Interviewer: What makes this site hard to bind? The target is a bacterial lactoylglutathione lyase-like protein, and the binder is a nanobody, a single antibody domain that reaches out with three loops, CDR1 to CDR3.

Designer: It asks for two chemistries at once. Greasy and aromatic side chains on the target's strands want to be covered by similar ones, while nearby acidic side chains and exposed loop backbone want charge and hydrogen bonds. A binder has to serve both without burying a charge that has no partner. The structures and the binding verdicts here are all computed; no experiment stands behind any of them.

Interviewer: Here are the sequences, each numbered straight along its chain.
Target: MRLLTALLAAALIAGCASNERTAPMATVGLVKIPVTDLAKAAAFYRESLGLKEEFAVVEYGWAQYETGAVPLCLYVPGKGGGNGVPGHCDSVHLVVENAAAFHDEVAKRCKSPVGAVMKSDDGGVFFEIRDPDGNTIKVMQRGK
Starting nanobody: EVQLVESGGGLVQAGGSLRLSCVASGIIESLYFVAWYRQPPGNERDWVATILDDITFYADSVKGRFTVSRDNAKNTLYLQMNSLEPEDTATYYCWDRFRRIWGQGTLVTVSS

This is the structural model for those sequences.
């Protein structure tokens, strides 16, 4: 019925219901982040994070970004895209080729604080940033 | 290999109508995350409309004049364009977001 619920729920339920040993593998169709002000949030992802915007429709409370096969999306709760709590999403990780370089470009564009570049125990390089609602985005360097 | 092929473009006078088709070929179960884009002469490709499952989205410039629809039995995406204006002149492309493939485009020219 609604955009996001039908896409994810229908595919997963249908794929898992069969008694087949070779049932089709489910894939993630999109990820979505709850936001309060779509225009303001979309500007952050487009301008501060530098993601290519596929489209944004403020009236519908929906935006989409070119992030590979699985688009990163923004939605305003209560308009059919979901009922998440803006500011409470911390589940999205972006992968980039050079996290320190990406951090420096984001820091030039972003007016709010950008987390420091960190190293994990296994040598991974990452930093965190918060969108206008306080949702957390972790940016990780592609491992090799 | 999956391919998208647009058709239905042509020359039409302002105020007229056209219906574009985008036929998907190859191994395809459904077209549930698909879009129309257009590239006006000398400009970048602009978003026109998207179908995501049963929900449709339209750019402000076409809202009320254009309607997207889908026939999954025929693996075909449609764009019904009404009340055409010269500013709608462009090459129109279909895009399968899930598979990340573009069609070849079909030219629409709207004369004043």
């Amino acid at each position: 019925m609604r955009l996001l619920t039908a896409l994810l729920a229908a595919a997963l339920i249908a794929g898992c219901a069969s008694n087949e040993r070779t049932a089709p593998m489910a894939t993630v169709g999109l990820v979505k982040i709850p936001v309060t002000d779509l225009a303001k949030a979309a500007a952050f992802y487009r301008e501060s994070l530098g993601l290519k915007e596929e489209f944004a429709v403020v009236e519908y409370g929906w935006a989409q970004y070119e992030t590979g096969a699985v688009p990163l999306c923004l939605y305003v709760p209560g308009k059919g895209g979901g009922n998440g709590v803006p500011g409470h999403c911390d589940s999205v990780h972006l992968v980039v080729e050079n996290a320190a370089a990406f951090h420096d470009e984001v820091a030039k564009r972003c007016k709010s604080p950008v987390g420091a570049v960190m190293k994990s125990d296994d040598g991974g390089v990452f930093f965190e940033i918060r969108d206008p609602d306080g949702n957390t985005i972790k940016v990780m360097q592609r491992g090799k | 290999e999956v391919q998208l092929v647009e058709s239905g473009g042509g020359l039409v006078q302002a105020g007229g109508s056209l219906r574009l088709s985008c036929v998907a070929s190859g191994i395809i179960e459904s077209l549930y995350f698909v879009a129309w884009y257009r590239q006006p002469p000398g400009n970048e490709r602009d978003w026109v409309a998207t179908i995501l499952d049963d929900i449709t989205f339209y750019a402000d410039s076409v809202k009320g004049r254009f309607t997207v629809s889908r026939d999954n039995a025929k693996n075909t995406l449609y764009l019904q364009m009404n009340s055409l204006e010269p500013e709608d002149t462009a090459t129109y492309y279909c895009w399968d977001r899930f598979r990340r493939i573009w069609g070849q485009g079909t030219l629409v020219t709207v004369s004043s």
What does the starting design do?

Designer: In the model, CDR3 carries the charge: Arg97 pairs with the target's Glu54 and hydrogen-bonds to the backbone of Gly68 and Ala69, while Arg100 pairs with Glu66. CDR2 brings Leu52 and Phe57 to the greasy side, around Phe55, Tyr60 and Trp62.

Interviewer: After Phe33Leu/Thr56Leu, in CDR1 and CDR2, how well does this binder bind?

Designer: Probably better than before, so both mutations are carried forward. The contacts don't show why. Phe33 rests against the target's Gln64 and Pro71, and Leu33 only grazes them; Thr56 has a light touch on Tyr60, and Leu56 has no lasting contact. The two arrive together, so neither earns the credit alone.

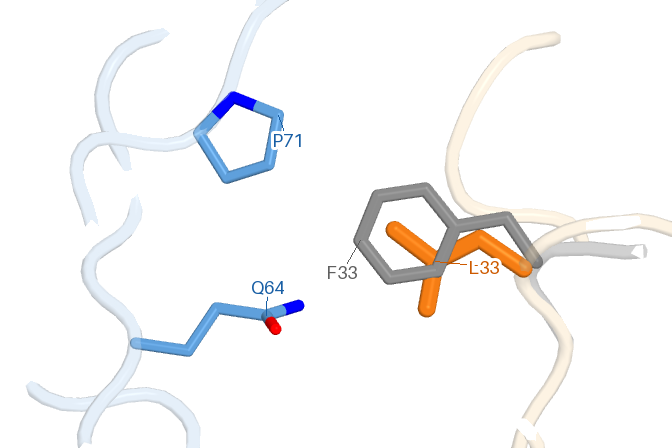
Close-up of Phe33Leu beside the target's Gln64 and Pro71, with the old side chain gray, the new one orange and the target's residues blue. The close-ups each come from a single predicted structure, whose polar contacts are dashed; the text follows the consensus of the predictions, so the two can differ.

Interviewer: Would Ile55Lys/Phe57Leu, both in CDR2, be a gain or a loss for binding to the target?

Designer: A loss, by prediction, and the best design so far stands. Lys55 still lies against the target's Tyr60, as Ile55 does. Phe57 covers Phe55, Val57, Tyr60 and Trp62, whereas Leu57 keeps only Val57 and Tyr60. The smaller, non-aromatic side chain may cover too little, though the whole pose also shifts.

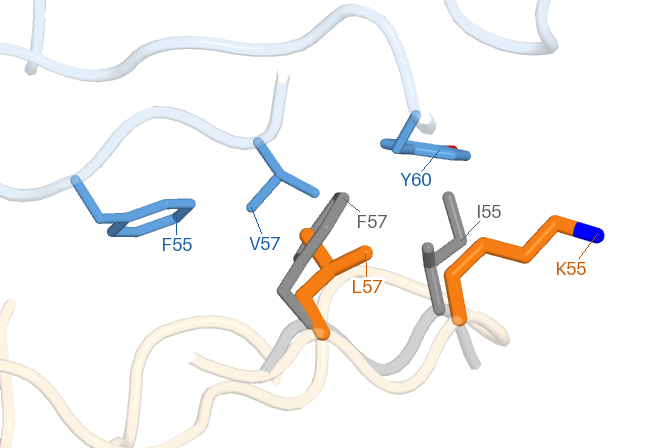
Close-up of Phe57Leu and Ile55Lys with the target's Phe55, Val57 and Tyr60, the old binder laid onto the new pose.

Interviewer: Tell me whether Ile55Lys/Phe98Ser, the second one in CDR3, leaves the binder binding better or worse than the best design so far.

Designer: Neither; predicted binding looks about equal, and the mutations are not adopted. Ile55 gives up Tyr60 on the target, and Lys55 just brushes Gly80. Phe98 leaves Gly29, and Ser98 makes only slight contact with Ala69. Perhaps neither original contact contributes much.

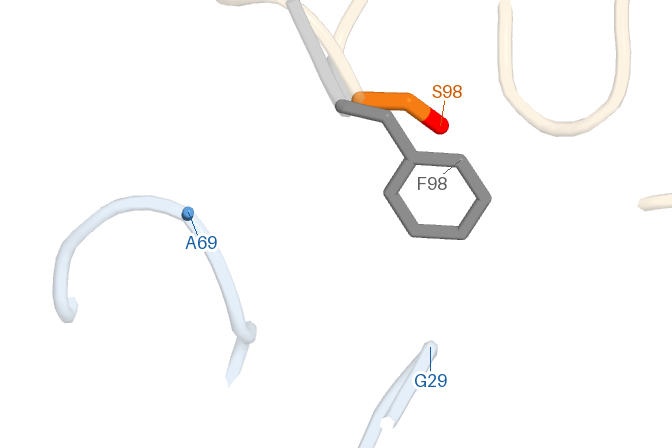
Close-up of Phe98Ser with the target's Gly29 and Ala69.

Interviewer: Ile27Lys/Leu52Arg, in CDR1 and CDR2: keep or toss, binding-wise?

Designer: Toss; binding is predicted to worsen. Position 27 has no lasting target contact either way, and Arg52 touches the same Leu30 and Trp62 that Leu52 does. The contact list therefore doesn't explain the drop. One inference is that a charged side chain pays a price for sitting against greasy neighbors with no acidic partner.

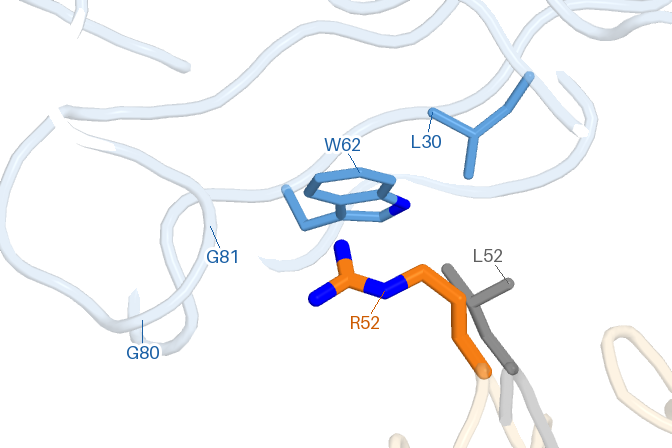
Close-up of Leu52Arg with the target's Leu30, Trp62, Gly80 and Gly81.

Interviewer: Does the Leu33Trp/Phe98Leu variant retain, exceed or fall short of the binding of the best design so far?

Designer: It falls short, according to the prediction, and is set aside. Trp33 in CDR1 actually gains contact, reaching the target's Leu30, Gln64 and Pro71, while Leu98 in CDR3 has a weaker hold on Gly29 than Phe98 does. But the pose shifts, and Arg97 loses its hydrogen bond to the backbone of Ala69. The bulk of Trp33 may force that move, though the pair can't be separated.

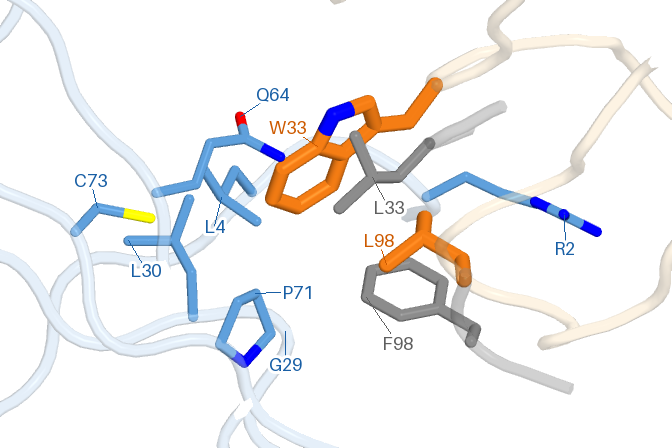
Close-up of Leu33Trp and Phe98Leu with the target's Arg2, Leu4, Gly29, Leu30, Gln64, Pro71 and Cys73.

Interviewer: Now Phe57Leu on its own. How well does the binder bind after it?

Designer: Probably less well than before, so Phe57 stays. Leu57 still meets the target's Phe55, Val57 and Tyr60 but loses Trp62. With no second mutation to share the blame, this points to the aromatic ring itself: leucine is greasy too, but smaller and flatter contact is lost.

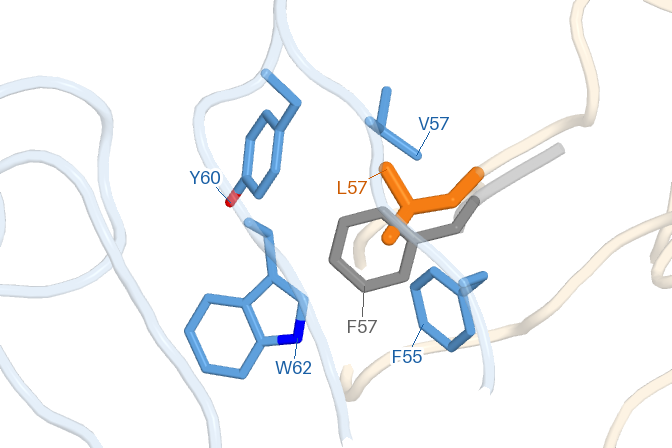
Close-up of Phe57Leu with the target's Phe55, Val57, Tyr60 and Trp62.

Interviewer: Would Tyr32Trp, in CDR1, be a gain or a loss?

Designer: A predicted gain, and Trp32 joins the best design so far. Tyr32 has no lasting contact with the target; Trp32 settles against Gly29 and Leu30. Its larger aromatic surface likely covers a part of the loop that was left open.

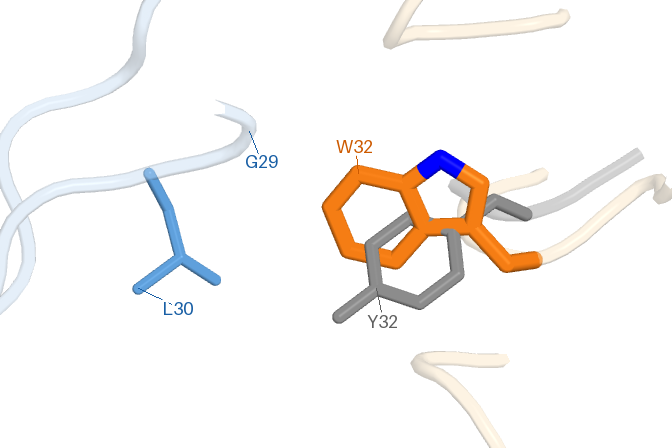
Close-up of Tyr32Trp with the target's Gly29 and Leu30.

Interviewer: Is the binder better or worse off with Leu33Met/Phe98Pro, in CDR1 and CDR3?

Designer: Better, the model expects, and both are carried forward. Met33 rests against the target's Pro71, where Leu33 had only a light touch. Pro98 gives up Phe98's contact with Thr27 and just grazes Ala69. Elsewhere, Leu52 loses Leu30, but the binder's Asp60 no longer sits near Glu59, another negative charge. Met33's fuller contact may help, but the variant doesn't separate it from Pro98.

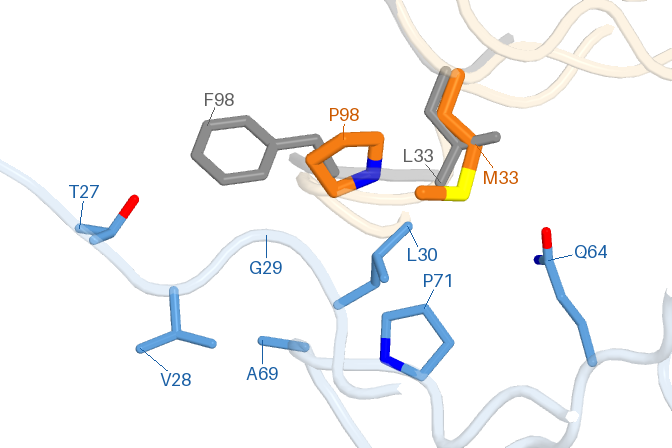
Close-up of Leu33Met and Phe98Pro with the target's Thr27, Val28, Gly29, Leu30, Gln64, Ala69 and Pro71.

Interviewer: Ser30Asn/Met33Asn, both in CDR1: keep or toss?

Designer: Toss; predicted binding worsens. Position 30 has no lasting contact before or after. Met33 leaves Pro71 on the target, and Asn33 has only a faint contact with Gln64. A short polar side chain is probably a poor replacement for a greasy one here.

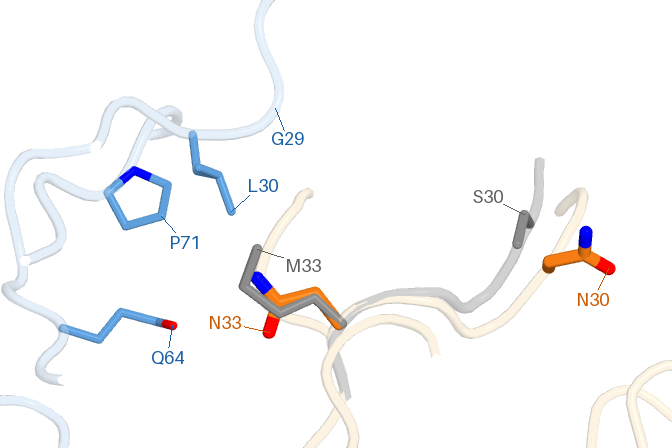
Close-up of Met33Asn and Ser30Asn with the target's Gly29, Leu30, Gln64 and Pro71.

Interviewer: And Arg97Gly, in CDR3: does it retain, exceed or fall short of the best design's binding?

Designer: It falls far short in the prediction. Arg97 pairs with the target's Glu54, lies against Pro71 and hydrogen-bonds to the backbone of Gly68 and Ala69. Glycine has no side chain to do any of this, which likely explains the fall. The model can't place the variant reliably, so its own contacts can't be read.

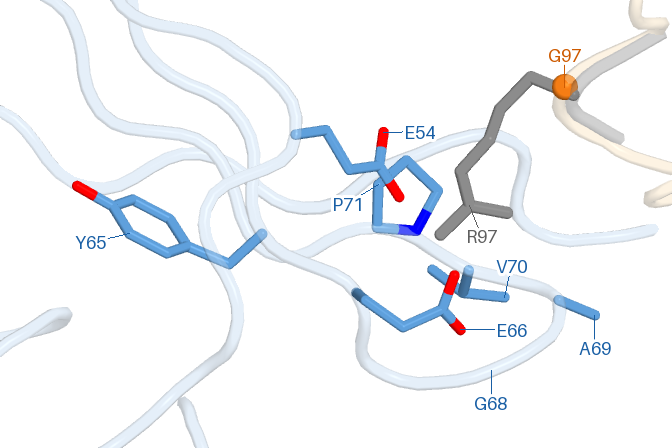
Close-up of Arg97Gly with the target's Glu54, Tyr65, Glu66, Gly68, Ala69, Val70 and Pro71, the variant laid onto the earlier design's pose.

Interviewer: After Thr50Gln/Pro98Glu, in CDR2 and CDR3, how well does it bind?

Designer: Probably less well than before, despite some gains. Gln50 keeps Phe55 on the target and adds a hydrogen bond to Gln64, and Leu52 regains Leu30. Glu98 only skims Ala69, as Pro98 does. Phe57, however, loses Val57. That may matter, but the contacts don't settle it, nor which mutation is at fault.

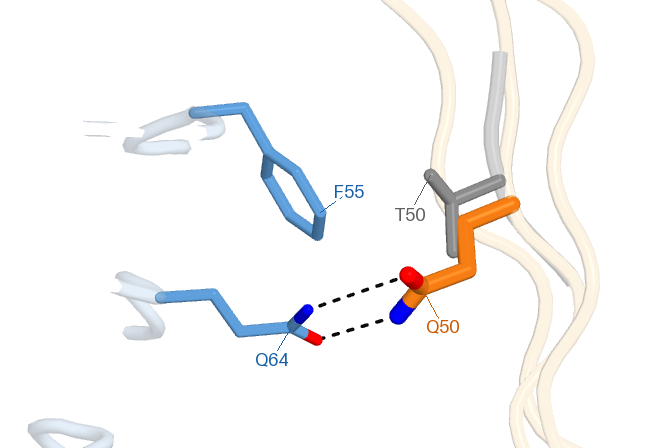
Close-up of Thr50Gln with the target's Phe55 and Gln64.

Interviewer: Is Arg97Lys/Arg100Tyr, both in CDR3, a gain or a loss?

Designer: A large loss, by prediction. Lys97 still pairs with the target's Glu54, and with Glu66 too, but keeps a backbone hydrogen bond only at Gly68, not Ala69. Tyr100 swaps a salt bridge with Glu66 for a hydrogen bond and loses the one to Gly68's backbone. Positive charge alone may not be enough, though the two changes can't be told apart.

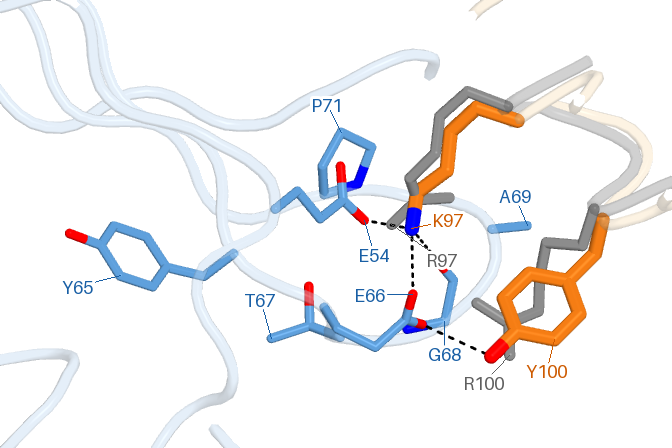
Close-up of Arg97Lys and Arg100Tyr with the target's Glu54, Tyr65, Glu66, Thr67, Gly68, Ala69 and Pro71.

Interviewer: Tell me whether Arg97Ala leaves the binder better or worse than the best design so far.

Designer: Much worse, as predicted. Alanine is small and uncharged, so it can't replace Arg97's salt bridge with the target's Glu54 or its hydrogen bonds to the loop backbone. Again the variant has no dependable pose, so this reason rests on what Arg97 does beforehand.

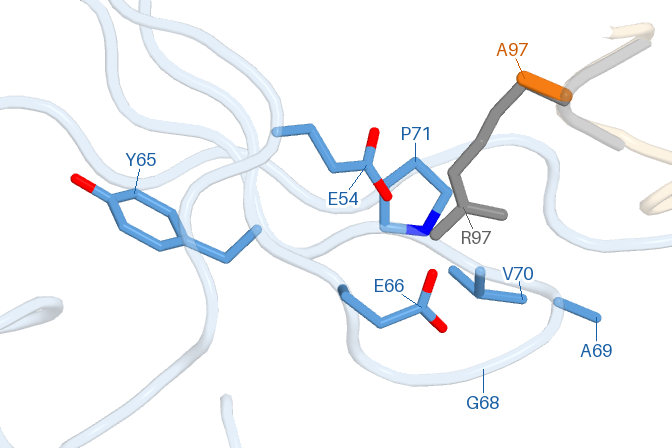
Close-up of Arg97Ala with the target's Glu54, Tyr65, Glu66, Gly68, Ala69, Val70 and Pro71, the variant laid onto the earlier design's pose.

Interviewer: Leu52Phe/Arg97Gln, in CDR2 and CDR3: keep or toss?

Designer: Toss; binding is predicted to worsen sharply. Leu52 touches the target's Trp62 beforehand, but the variant's pose is too uncertain to show what Phe52 does. Gln97 is polar but uncharged, so it can't form Arg97's salt bridge with Glu54. That is a likely cause, with Phe52's share unknown.

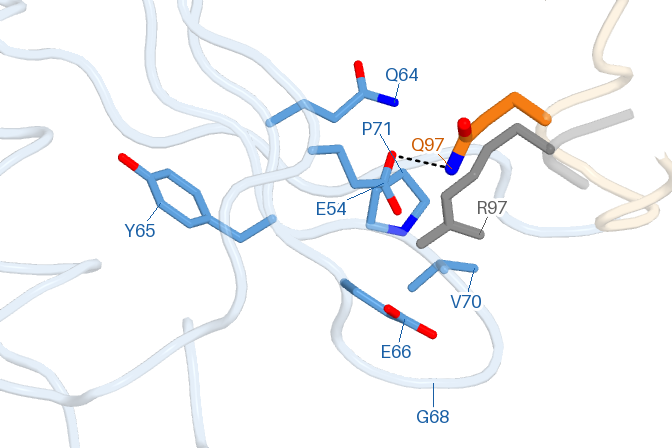
Close-up of Arg97Gln with the target's Glu54, Gln64, Tyr65, Glu66, Gly68, Val70 and Pro71.

Interviewer: Where does Ile55Tyr/Phe57Asn, in CDR2, land against the best design so far?

Designer: Far short of it, the prediction says. Ile55 sits on the target's Tyr60, and Phe57 covers Phe55, Val57, Tyr60 and Trp62. Small, polar Asn57 is a poor match for that greasy cluster, which may be the main trouble. The pose is unreliable, and Tyr55's part stays open.

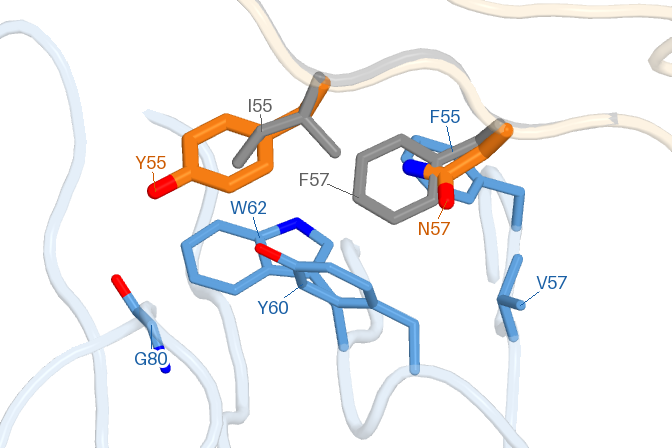
Close-up of Phe57Asn and Ile55Tyr with the target's Phe55, Val57, Tyr60, Trp62 and Gly80, the variant laid onto the earlier design's pose.

Interviewer: After Trp32Phe/Arg97Ser, in CDR1 and CDR3, how well does it bind?

Designer: Probably far less well than before. Phe32 keeps the target's Gly29 but drops Leu30, though Leu52 picks Leu30 up. Ser97 has only a slight contact with Pro71, with no salt bridge or backbone hydrogen bonds. Short, uncharged serine probably costs the most, but the variant doesn't prove it.

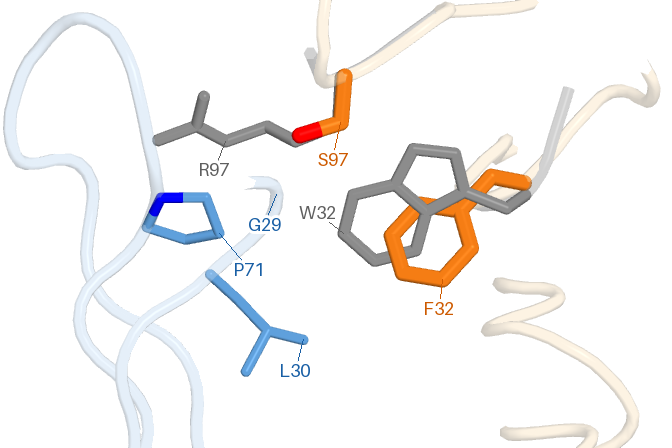
Close-up of Arg97Ser and Trp32Phe with the target's Gly29, Leu30 and Pro71, the old binder laid onto the new pose.

Interviewer: Would Phe57Tyr/Trp95Tyr, in CDR2 and CDR3, be a gain or a loss?

Designer: A large predicted loss. Phe57 covers its four greasy neighbors, and Trp95 lies against the target's Glu54. Tyrosine keeps a ring at both places but adds a polar hydroxyl, which may suit the greasy cluster poorly. With no trustworthy pose, the contacts can't say which mutation does the harm.

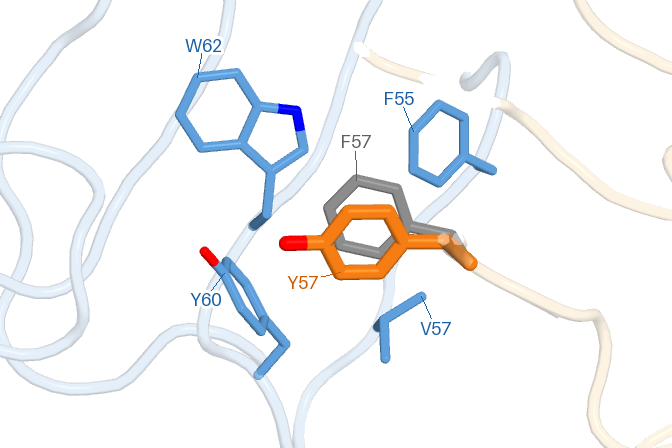
Close-up of Phe57Tyr with the target's Phe55, Val57, Tyr60 and Trp62, the variant laid onto the earlier design's pose.

Interviewer: Is the binder better or worse with Ile55Arg/Arg97Glu, in CDR2 and CDR3?

Designer: Much worse, by prediction. Arg55 trades Tyr60 for the target's Trp62 and a hydrogen bond to the backbone of Gly80, and Leu52 regains Leu30. Glu97 still touches Pro71, but its negative charge now sits near Glu54's. That repulsion, in place of a salt bridge, is the likeliest cause, though Arg55 comes with it.

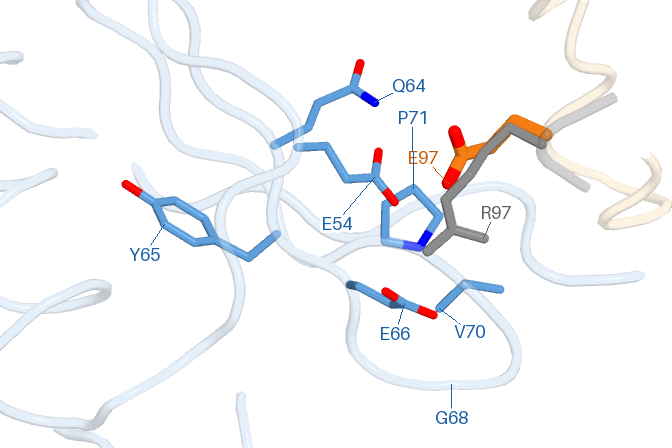
Close-up of Arg97Glu with the target's Glu54, Gln64, Tyr65, Glu66, Gly68, Val70 and Pro71.

Interviewer: Which design stands at the end?

Designer: The one with Trp32, Met33, Leu56 and Pro98, predicted to bind far better than the start.
Final nanobody: EVQLVESGGGLVQAGGSLRLSCVASGIIESLWMVAWYRQPPGNERDWVATILDDILFYADSVKGRFTVSRDNAKNTLYLQMNSLEPEDTATYYCWDRPRRIWGQGTLVTVSS

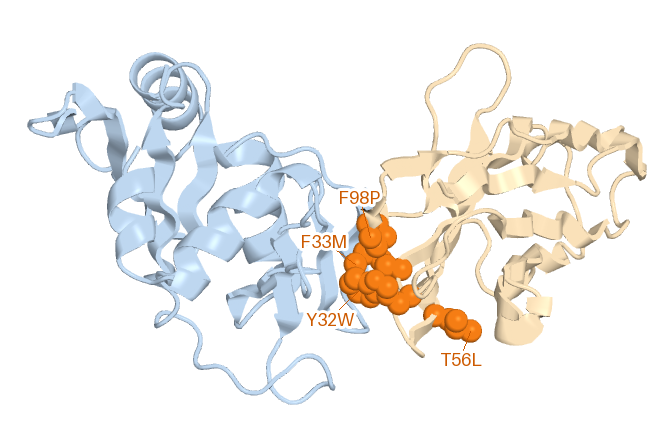
The whole final complex, target pale blue and binder pale orange, with the side chains that differ from the start shown as orange spheres.

Interviewer: So what does this target want from a binder?

Designer: The predictions favor arginine at 97 above all. It answers Glu54's charge and the loop backbone together. Glycine and alanine fail badly there on their own, and lysine, glutamine, serine and glutamate all sit in variants that fall far. Arg100 looks useful beside Glu66, but its only replacement comes alongside Lys97.

Position 57 wants phenylalanine against the greasy cluster. Leucine alone is worse, and asparagine and tyrosine appear only in heavy losses with partners. Position 32 favors tryptophan over tyrosine, a clean comparison. Position 33 seems to suit a greasy side chain of moderate size, such as methionine; tryptophan and asparagine both sit in losing pairs, so the doubt remains.

Leu52 is best left greasy, and Thr50 left alone, though neither is tested by itself. Position 55 looks more forgiving, since lysine there appears in a variant that holds level. Leu56 and Pro98 come with winning partners, so their own worth is unproven.

What to avoid is clearest at 97: losing the positive charge, or worse, reversing it beside Glu54. Next is trimming the ring at 57. And an added contact is no guarantee: Trp33 and Gln50 both gain some in variants predicted to bind less well.